A minibinder for a nuclear transport factor 2 family protein

The site on this nuclear transport factor 2 family protein from Pseudomonadota poses a mixed chemical problem. It has a pocket where aromatic rings sit beside hydroxyl groups and a carboxylate, and a rim where exposed hydrophobic side chains lie among charges of both signs. A binder has to cover the greasy surfaces while finding partners for the polar groups it takes out of water.

Target sequence: MTELDDLRRAAIAWCDAWNRRDLDSVMAHYADAVEFNSPTVRERWGRNDGWLRGKDELRANFAIGIAKEGLHFEFIDILYGANATCILYRRENGAIVADLVEFDGSRHAIRVVACYGMPRDR

Starting minibinder, 78 residues: MTPEEIRKARLRKLVPLYEPQAKNVEGLGDPSVAGLIAEMKELVKQAKASDDVKEIKRLVDQMAEVAIKMFADSPYAH

Co-folded model of the target and the binder:
Amino acid sequence: MTELDDLRRAAIAWCDAWNRRDLDSVMAHYADAVEFNSPTVRERWGRNDGWLRGKDELRANFAIGIAKEGLHFEFIDILYGANATCILYRRENGAIVADLVEFDGSRHAIRVVACYGMPRDR
Amino acid sequence: MTPEEIRKARLRKLVPLYEPQAKNVEGLGDPSVAGLIAEMKELVKQAKASDDVKEIKRLVDQMAEVAIKMFADSPYAH
Repeated sequence: MTELDDLRRAAIAWCDAWNRRDLDSVMAHYADAVEFNSPTVRERWGRNDGWLRGKDELRANFAIGIAKEGLHFEFIDILYGANATCILYRRENGAIVADLVEFDGSRHAIRVVACYGMPRDR
Repeated sequence: MTPEEIRKARLRKLVPLYEPQAKNVEGLGDPSVAGLIAEMKELVKQAKASDDVKEIKRLVDQMAEVAIKMFADSPYAH
């Protein structure tokens, strides 16, 4: 199996974990020292720069979203960078979302920027 | 540090995450979540006053449940 195939399988598994509401499996993809940027961070935690730091803060943030009624992450594709990926998926409201992910030496996500498209009909 | 002391320290670091949340949401002026804001503030106060790791964990779990309700209508997940 190639390194690229492994990255693609991990992205699909990550979407599946969200769809199963399996927070432990979602969190297993992230490094302990992860830095995570998202509009949720400004909305939920009042941090203007949008950054959460560390797996404990990240878990608290994801616990809110994973409980959302009707939540669905439809995997679209993955783009490959140098020790990085961009995971593209569609939310249940039709929005395309992109996670730009940088990995540590153990292939755990250590720096992530999540970018939301507009809700729309599919 | 013992494993219990480590767990307590980690839980105590999460409590101040929820305090600015209540203040930020309160500033938006949405009356539909006023009860949830009040509940969050009380949970934070109780967790700050506690030295019992099981009680702090219970209170932090309750903070998470309140936050879920507070942001139920948000289009964002993560």

Nothing here is measured: structures and outcomes alike are computed predictions. In the starting model, the binder's first helix lies against target R44, W45, D56 and E57, and its third helix against target I64 and A67. A tail then carries the binder's last residue, H78, into the pocket. Each variant is made from, and compared with, the best design so far, which I call the reference. Mutations always refer to the binder.

The Y18E/A67G/F71L variant is predicted to engage the target far less strongly than the reference does. In the reference, binder Y18 in the first helix rests on target W45, while A67 and F71 in the third helix meet target I64, with F71 also reaching target E43 and R44. The variant cannot be placed reliably. Lost hydrophobic surface and a helix loosened by glycine are plausible causes, but the mutations cannot be judged separately.

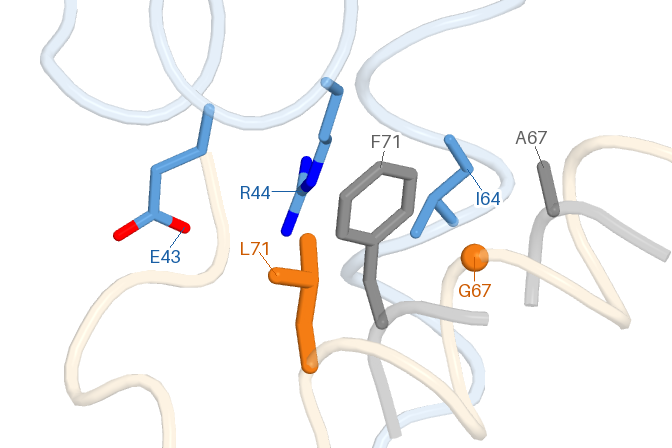
F71L and A67G near target E43, R44 and I64, with old side chains in gray, new ones in orange and target residues in blue. Dashes in these pictures mark polar contacts in a single prediction; the discussion ignores those that don't recur across predictions.

The F71I variant, set against the reference, is a weaker binder in the prediction. Isoleucine still touches target R44 and I64 but no longer E43, and hydrogen bonds from elsewhere in the binder to target R44, K68 and R91 disappear. A shorter, branched side chain probably seats the third helix less well than the flat ring.

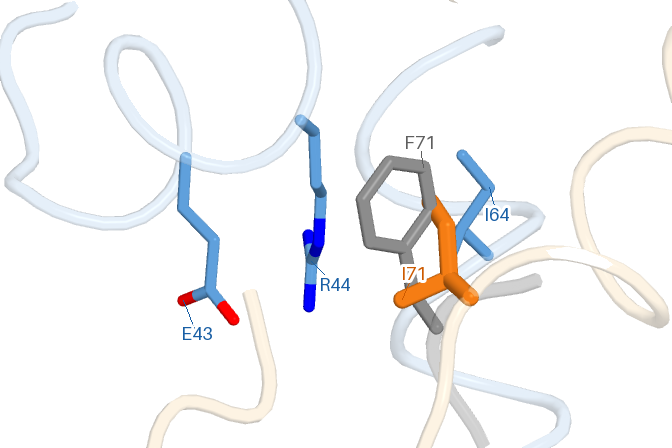
F71I beside target E43, R44 and I64.

It would seem that Y18I/A77H/H78Y leaves predicted affinity far lower. Besides replacing the ring on target W45, it enlarges both terminal residues. In the reference, the backbone of binder A77 bonds to target R44 and Y116, and binder H78 hydrogen-bonds to target Y89, D99 and Y116. No dependable pose emerges, so crowding in the pocket is only a guess.

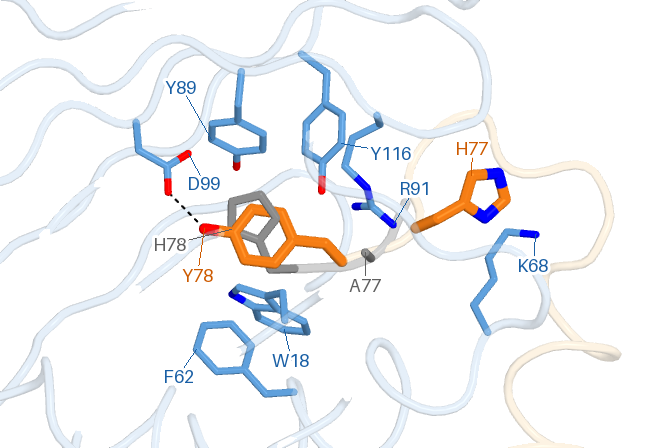
H78Y and A77H with target W18, F62, K68, Y89, R91, D99 and Y116.

S74D strengthens predicted binding. The serine, in the binder's tail, hydrogen-bonds to target E43; aspartate instead forms salt bridges with target R44 and K68, keeping the backbone bond to K68. A carboxylate between these basic side chains plausibly steadies the tail. Nearby contacts rearrange, with binder A77 gaining target W18 and binder P75 losing its bond to target R91. This variant becomes the reference.

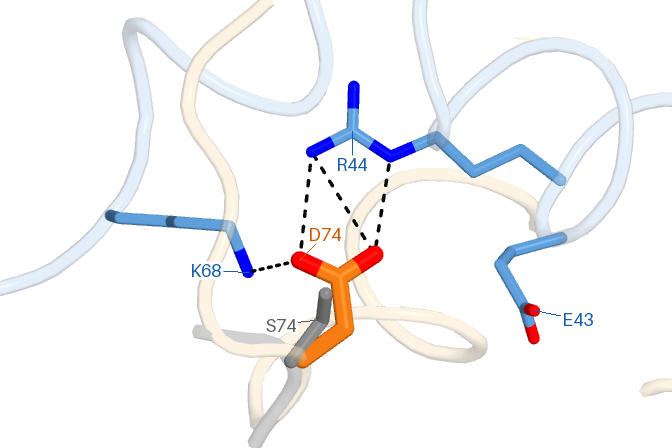
S74D with target E43, R44 and K68.

F71M is worth a look, because it impairs modelled binding. Methionine preserves the packing against target R44 and I64 and the backbone bond to target K68, so its own contacts do not explain the loss. Farther along, binder A77 loses its bond to target Y116, which suggests that the rigid ring helps position the tail.

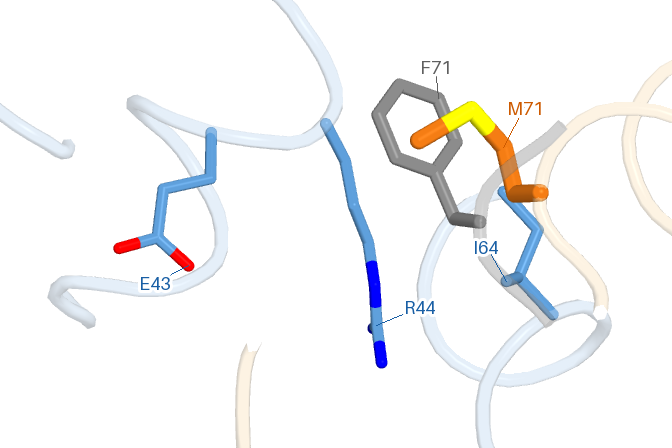
F71M beside target E43, R44 and I64.

The H78Y variant is expected to engage the target less strongly than the reference. Histidine nestles among target W14, W18, F36 and F62 while bonding to Y89, D99 and Y116. Tyrosine keeps a bond to target Y89 and touches F73 and Y116, but gives up most of that network, including D99. The pocket appears to suit the smaller imidazole, which can donate and accept hydrogen bonds at separate ring nitrogens.

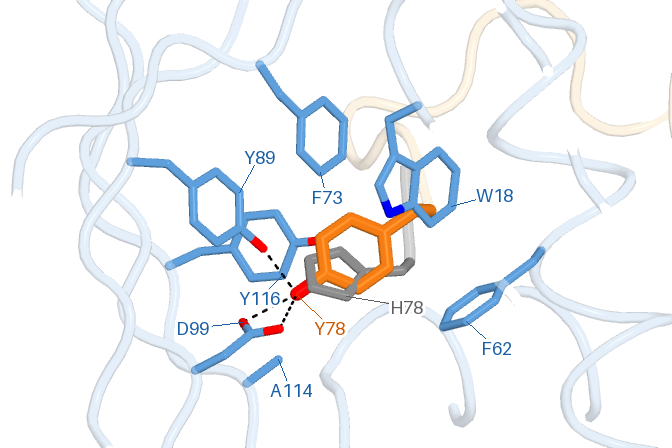
H78Y among target W18, F62, F73, Y89, D99, A114 and Y116.

The A77Y variant, compared with the reference, is a weaker predicted binder. Alanine fits against target W18 and F73, its backbone bonded to R44 and Y116. Tyrosine only grazes target E43, and binder residues 71, 72 and 74 lose interactions with target K68. The likely reading is that a ring has no room here and displaces the tail.

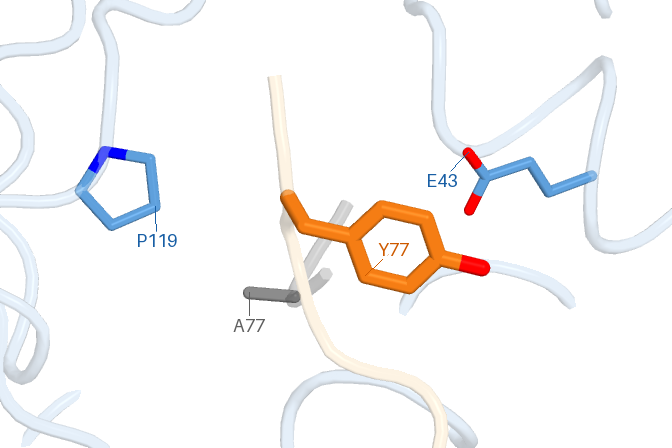
A77Y, with the old binder laid onto the new pose, near target E43 and P119.

Q21M would seem to leave computed affinity higher. Glutamine, in the first helix, bonds to the backbone of target R44 and touches W45. Methionine gives up that bond and lies against both side chains. An indole and the aliphatic stem of an arginine offer a fairly greasy surface, which may reward packing more than a polar bond. Q21M joins S74D in the reference.

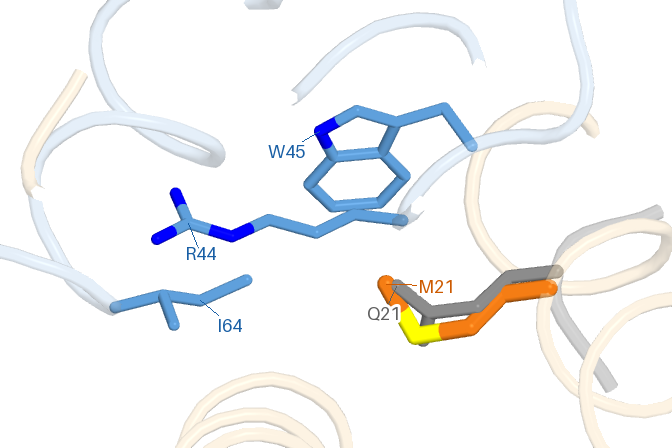
Q21M with target R44, W45 and I64.

G35D leaves predicted binding essentially unchanged. The position is in the binder's second helix, where neither glycine nor aspartate makes lasting contact with the target. The mutation is not kept.

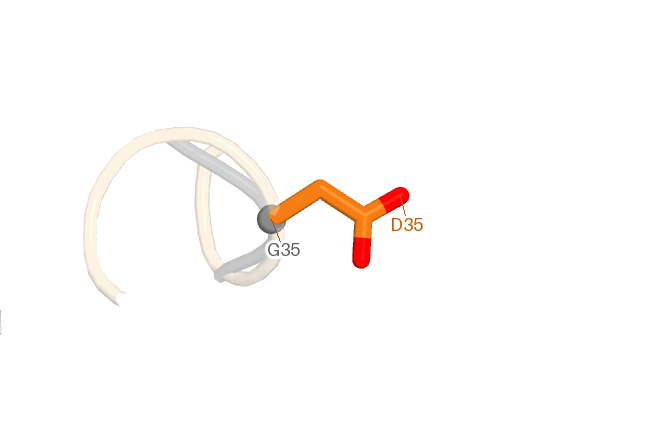
G35D, with no target residue close enough to draw.

L17Y/D74K/A77R deserves a look, because it severely impairs predicted binding. In the first helix, tyrosine keeps the leucine's contacts with target W45 and E57, adding R47 and a hydrogen bond to E57. In the tail, however, lysine forfeits the salt bridges to target R44 and K68, and arginine leaves the alanine's niche for target E43. Positive charge and bulk in the tail probably outweigh any gain on the helix, though no mutation is isolated here.

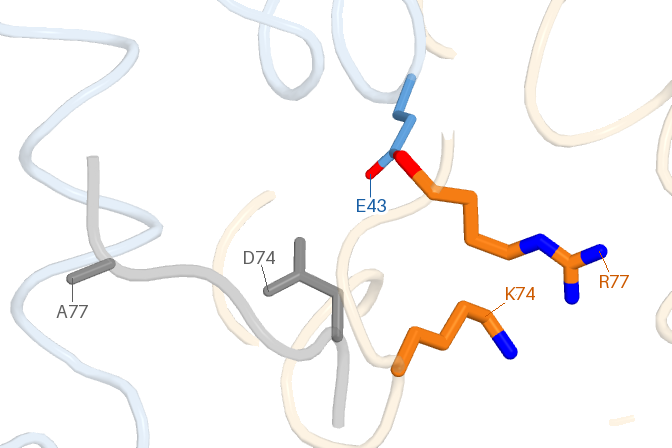
A77R and D74K near target E43, with the old binder laid onto the new pose.

The F71G variant engages the target far less strongly than the reference in the model. Without a side chain, the position loses target R44 and scarcely reaches I64, and backbone bonds from binder residues 71, 72 and 74 to target K68 vanish. Glycine may both leave a gap and loosen the end of the helix.

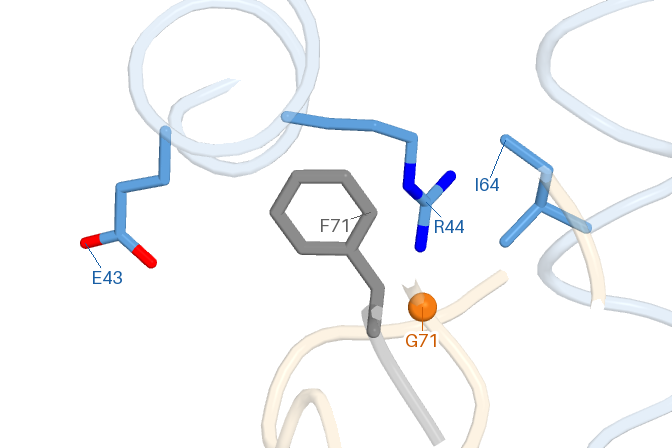
F71G beside target E43, R44 and I64.

The P31E variant, set against the reference, is predicted to be a roughly equivalent binder. Neither residue holds a target contact from this loop after the first helix, and the reference keeps its proline.

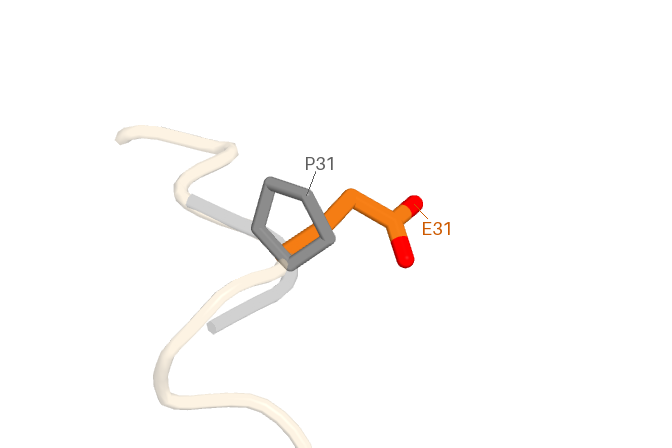
P31E, with no target residue near enough to show.

It would seem that A77H leaves modelled affinity lower. Histidine lies against target K68 instead of W18 and F73, and the backbone bonds to target R44 and Y116 go. Binder H78 in turn loses target F36, S38 and N61. As with tyrosine, extra bulk here appears to unseat the tail.

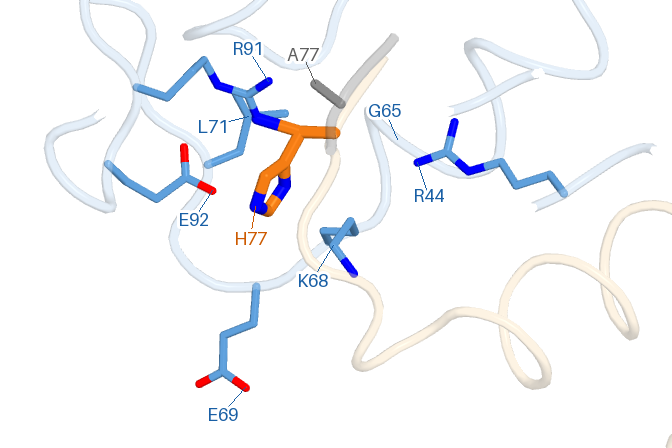
A77H with target R44, G65, K68, E69, L71, R91 and E92.

I68R leaves computed binding about where it was. Arginine touches target A67 from the third helix just as isoleucine does, presumably through its aliphatic stem. Binder Y76 gains a bond to target E43, while binder H78 loses packing against target Y89. The reference stays as it is.

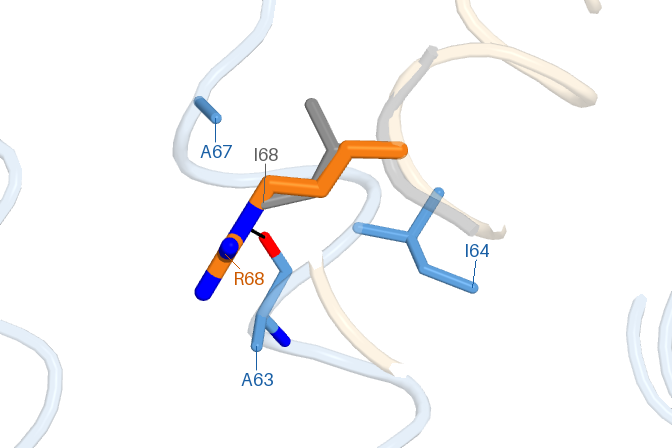
I68R near target A63, I64 and A67.

P20G/L28K/A72K is worth a look, because it improves predicted binding. In the first helix, glycine brushes target W45 as lightly as proline does, while K28 gains a salt bridge and a hydrogen bond with target E43, where leucine has no steady partner. In the tail, K72 retains the alanine's backbone bond to target K68. Binder N24 also picks up target W45 and the backbone of R44. The new charge pair is a tempting explanation, but the credit belongs to the set, and all three mutations enter the reference.

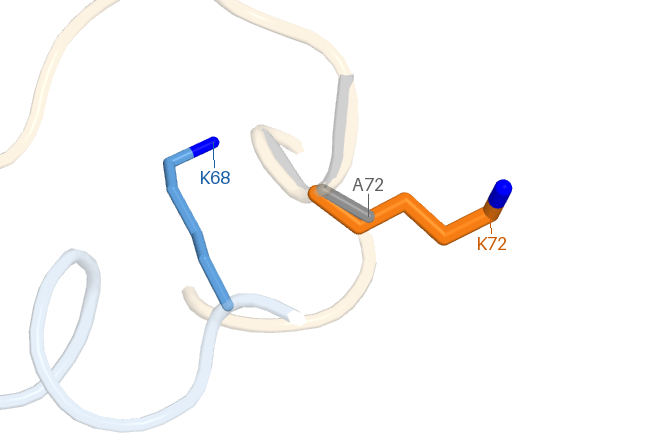
A72K beside target K68.

The F71R variant is predicted to engage the target far less strongly than the reference. Arginine forms a salt bridge with target E43 and still touches R44, but loses I64, and the backbone bonds from binder residues 71 and 72 to target K68 break. An added charge pair apparently cannot replace the ring's fit.

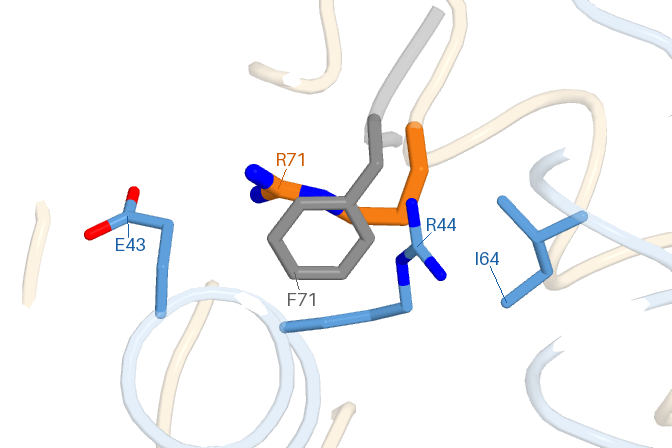
F71R beside target E43, R44 and I64.

The Y18F/F71E/Y76A variant, set against the reference, is a weaker binder in the model. Binder F18 keeps target W45 and adds A60, and binder E71 keeps target R44 and I64 while forming a salt bridge with R44. Alanine at 76 loses the tyrosine's contacts with target P39, T40, E43, R44 and Y116. The whole binder shifts and its D74 loses its salt bridges, so the cost cannot be assigned to one mutation.

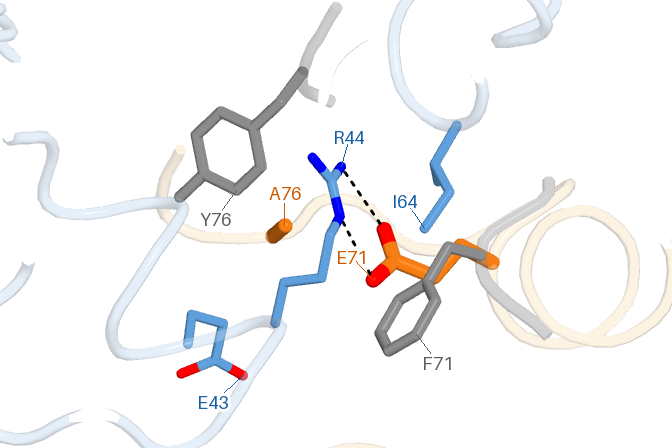
Y76A and F71E near target E43, R44 and I64, with the old binder laid onto the new pose.

The best design overall carries P20G/Q21M/L28K/A72K/S74D. Its interface is confidently modelled, and it is predicted to bind far better than the starting design.

Final sequence: MTPEEIRKARLRKLVPLYEGMAKNVEGKGDPSVAGLIAEMKELVKQAKASDDVKEIKRLVDQMAEVAIKMFKDDPYAH

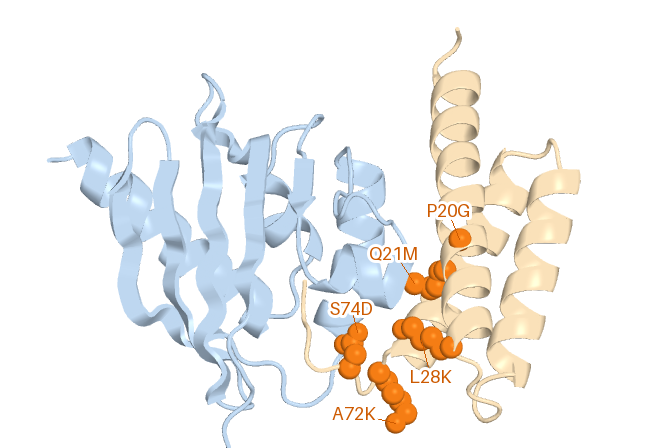
The final complex, with the target in pale blue, the binder in pale orange and the side chains that differ from the start as orange spheres.

The predictions favor a binder whose tail fits the pocket closely: histidine at 78 to bond with target Y89, D99 and Y116, a small residue such as alanine at 77, and aspartate at 74 between target R44 and K68. Binder Y76 covers target P39 and T40, although its contribution is never tested alone. At binder position 71, phenylalanine against target R44 and I64 outperforms every replacement tried.

Along the first helix, the models favor hydrophobic cover for target R44 and W45, notably methionine at 21, and possibly lysine at 28 facing target E43. Binder positions 31, 35 and 68 tolerate the charged residues tried without clear benefit. The changes to avoid are bulk at 77, tyrosine at 78, loss of the ring at 71 and probably positive charge at 74. A new contact is unlikely to help if the tail's existing hydrogen bonds are broken to make it.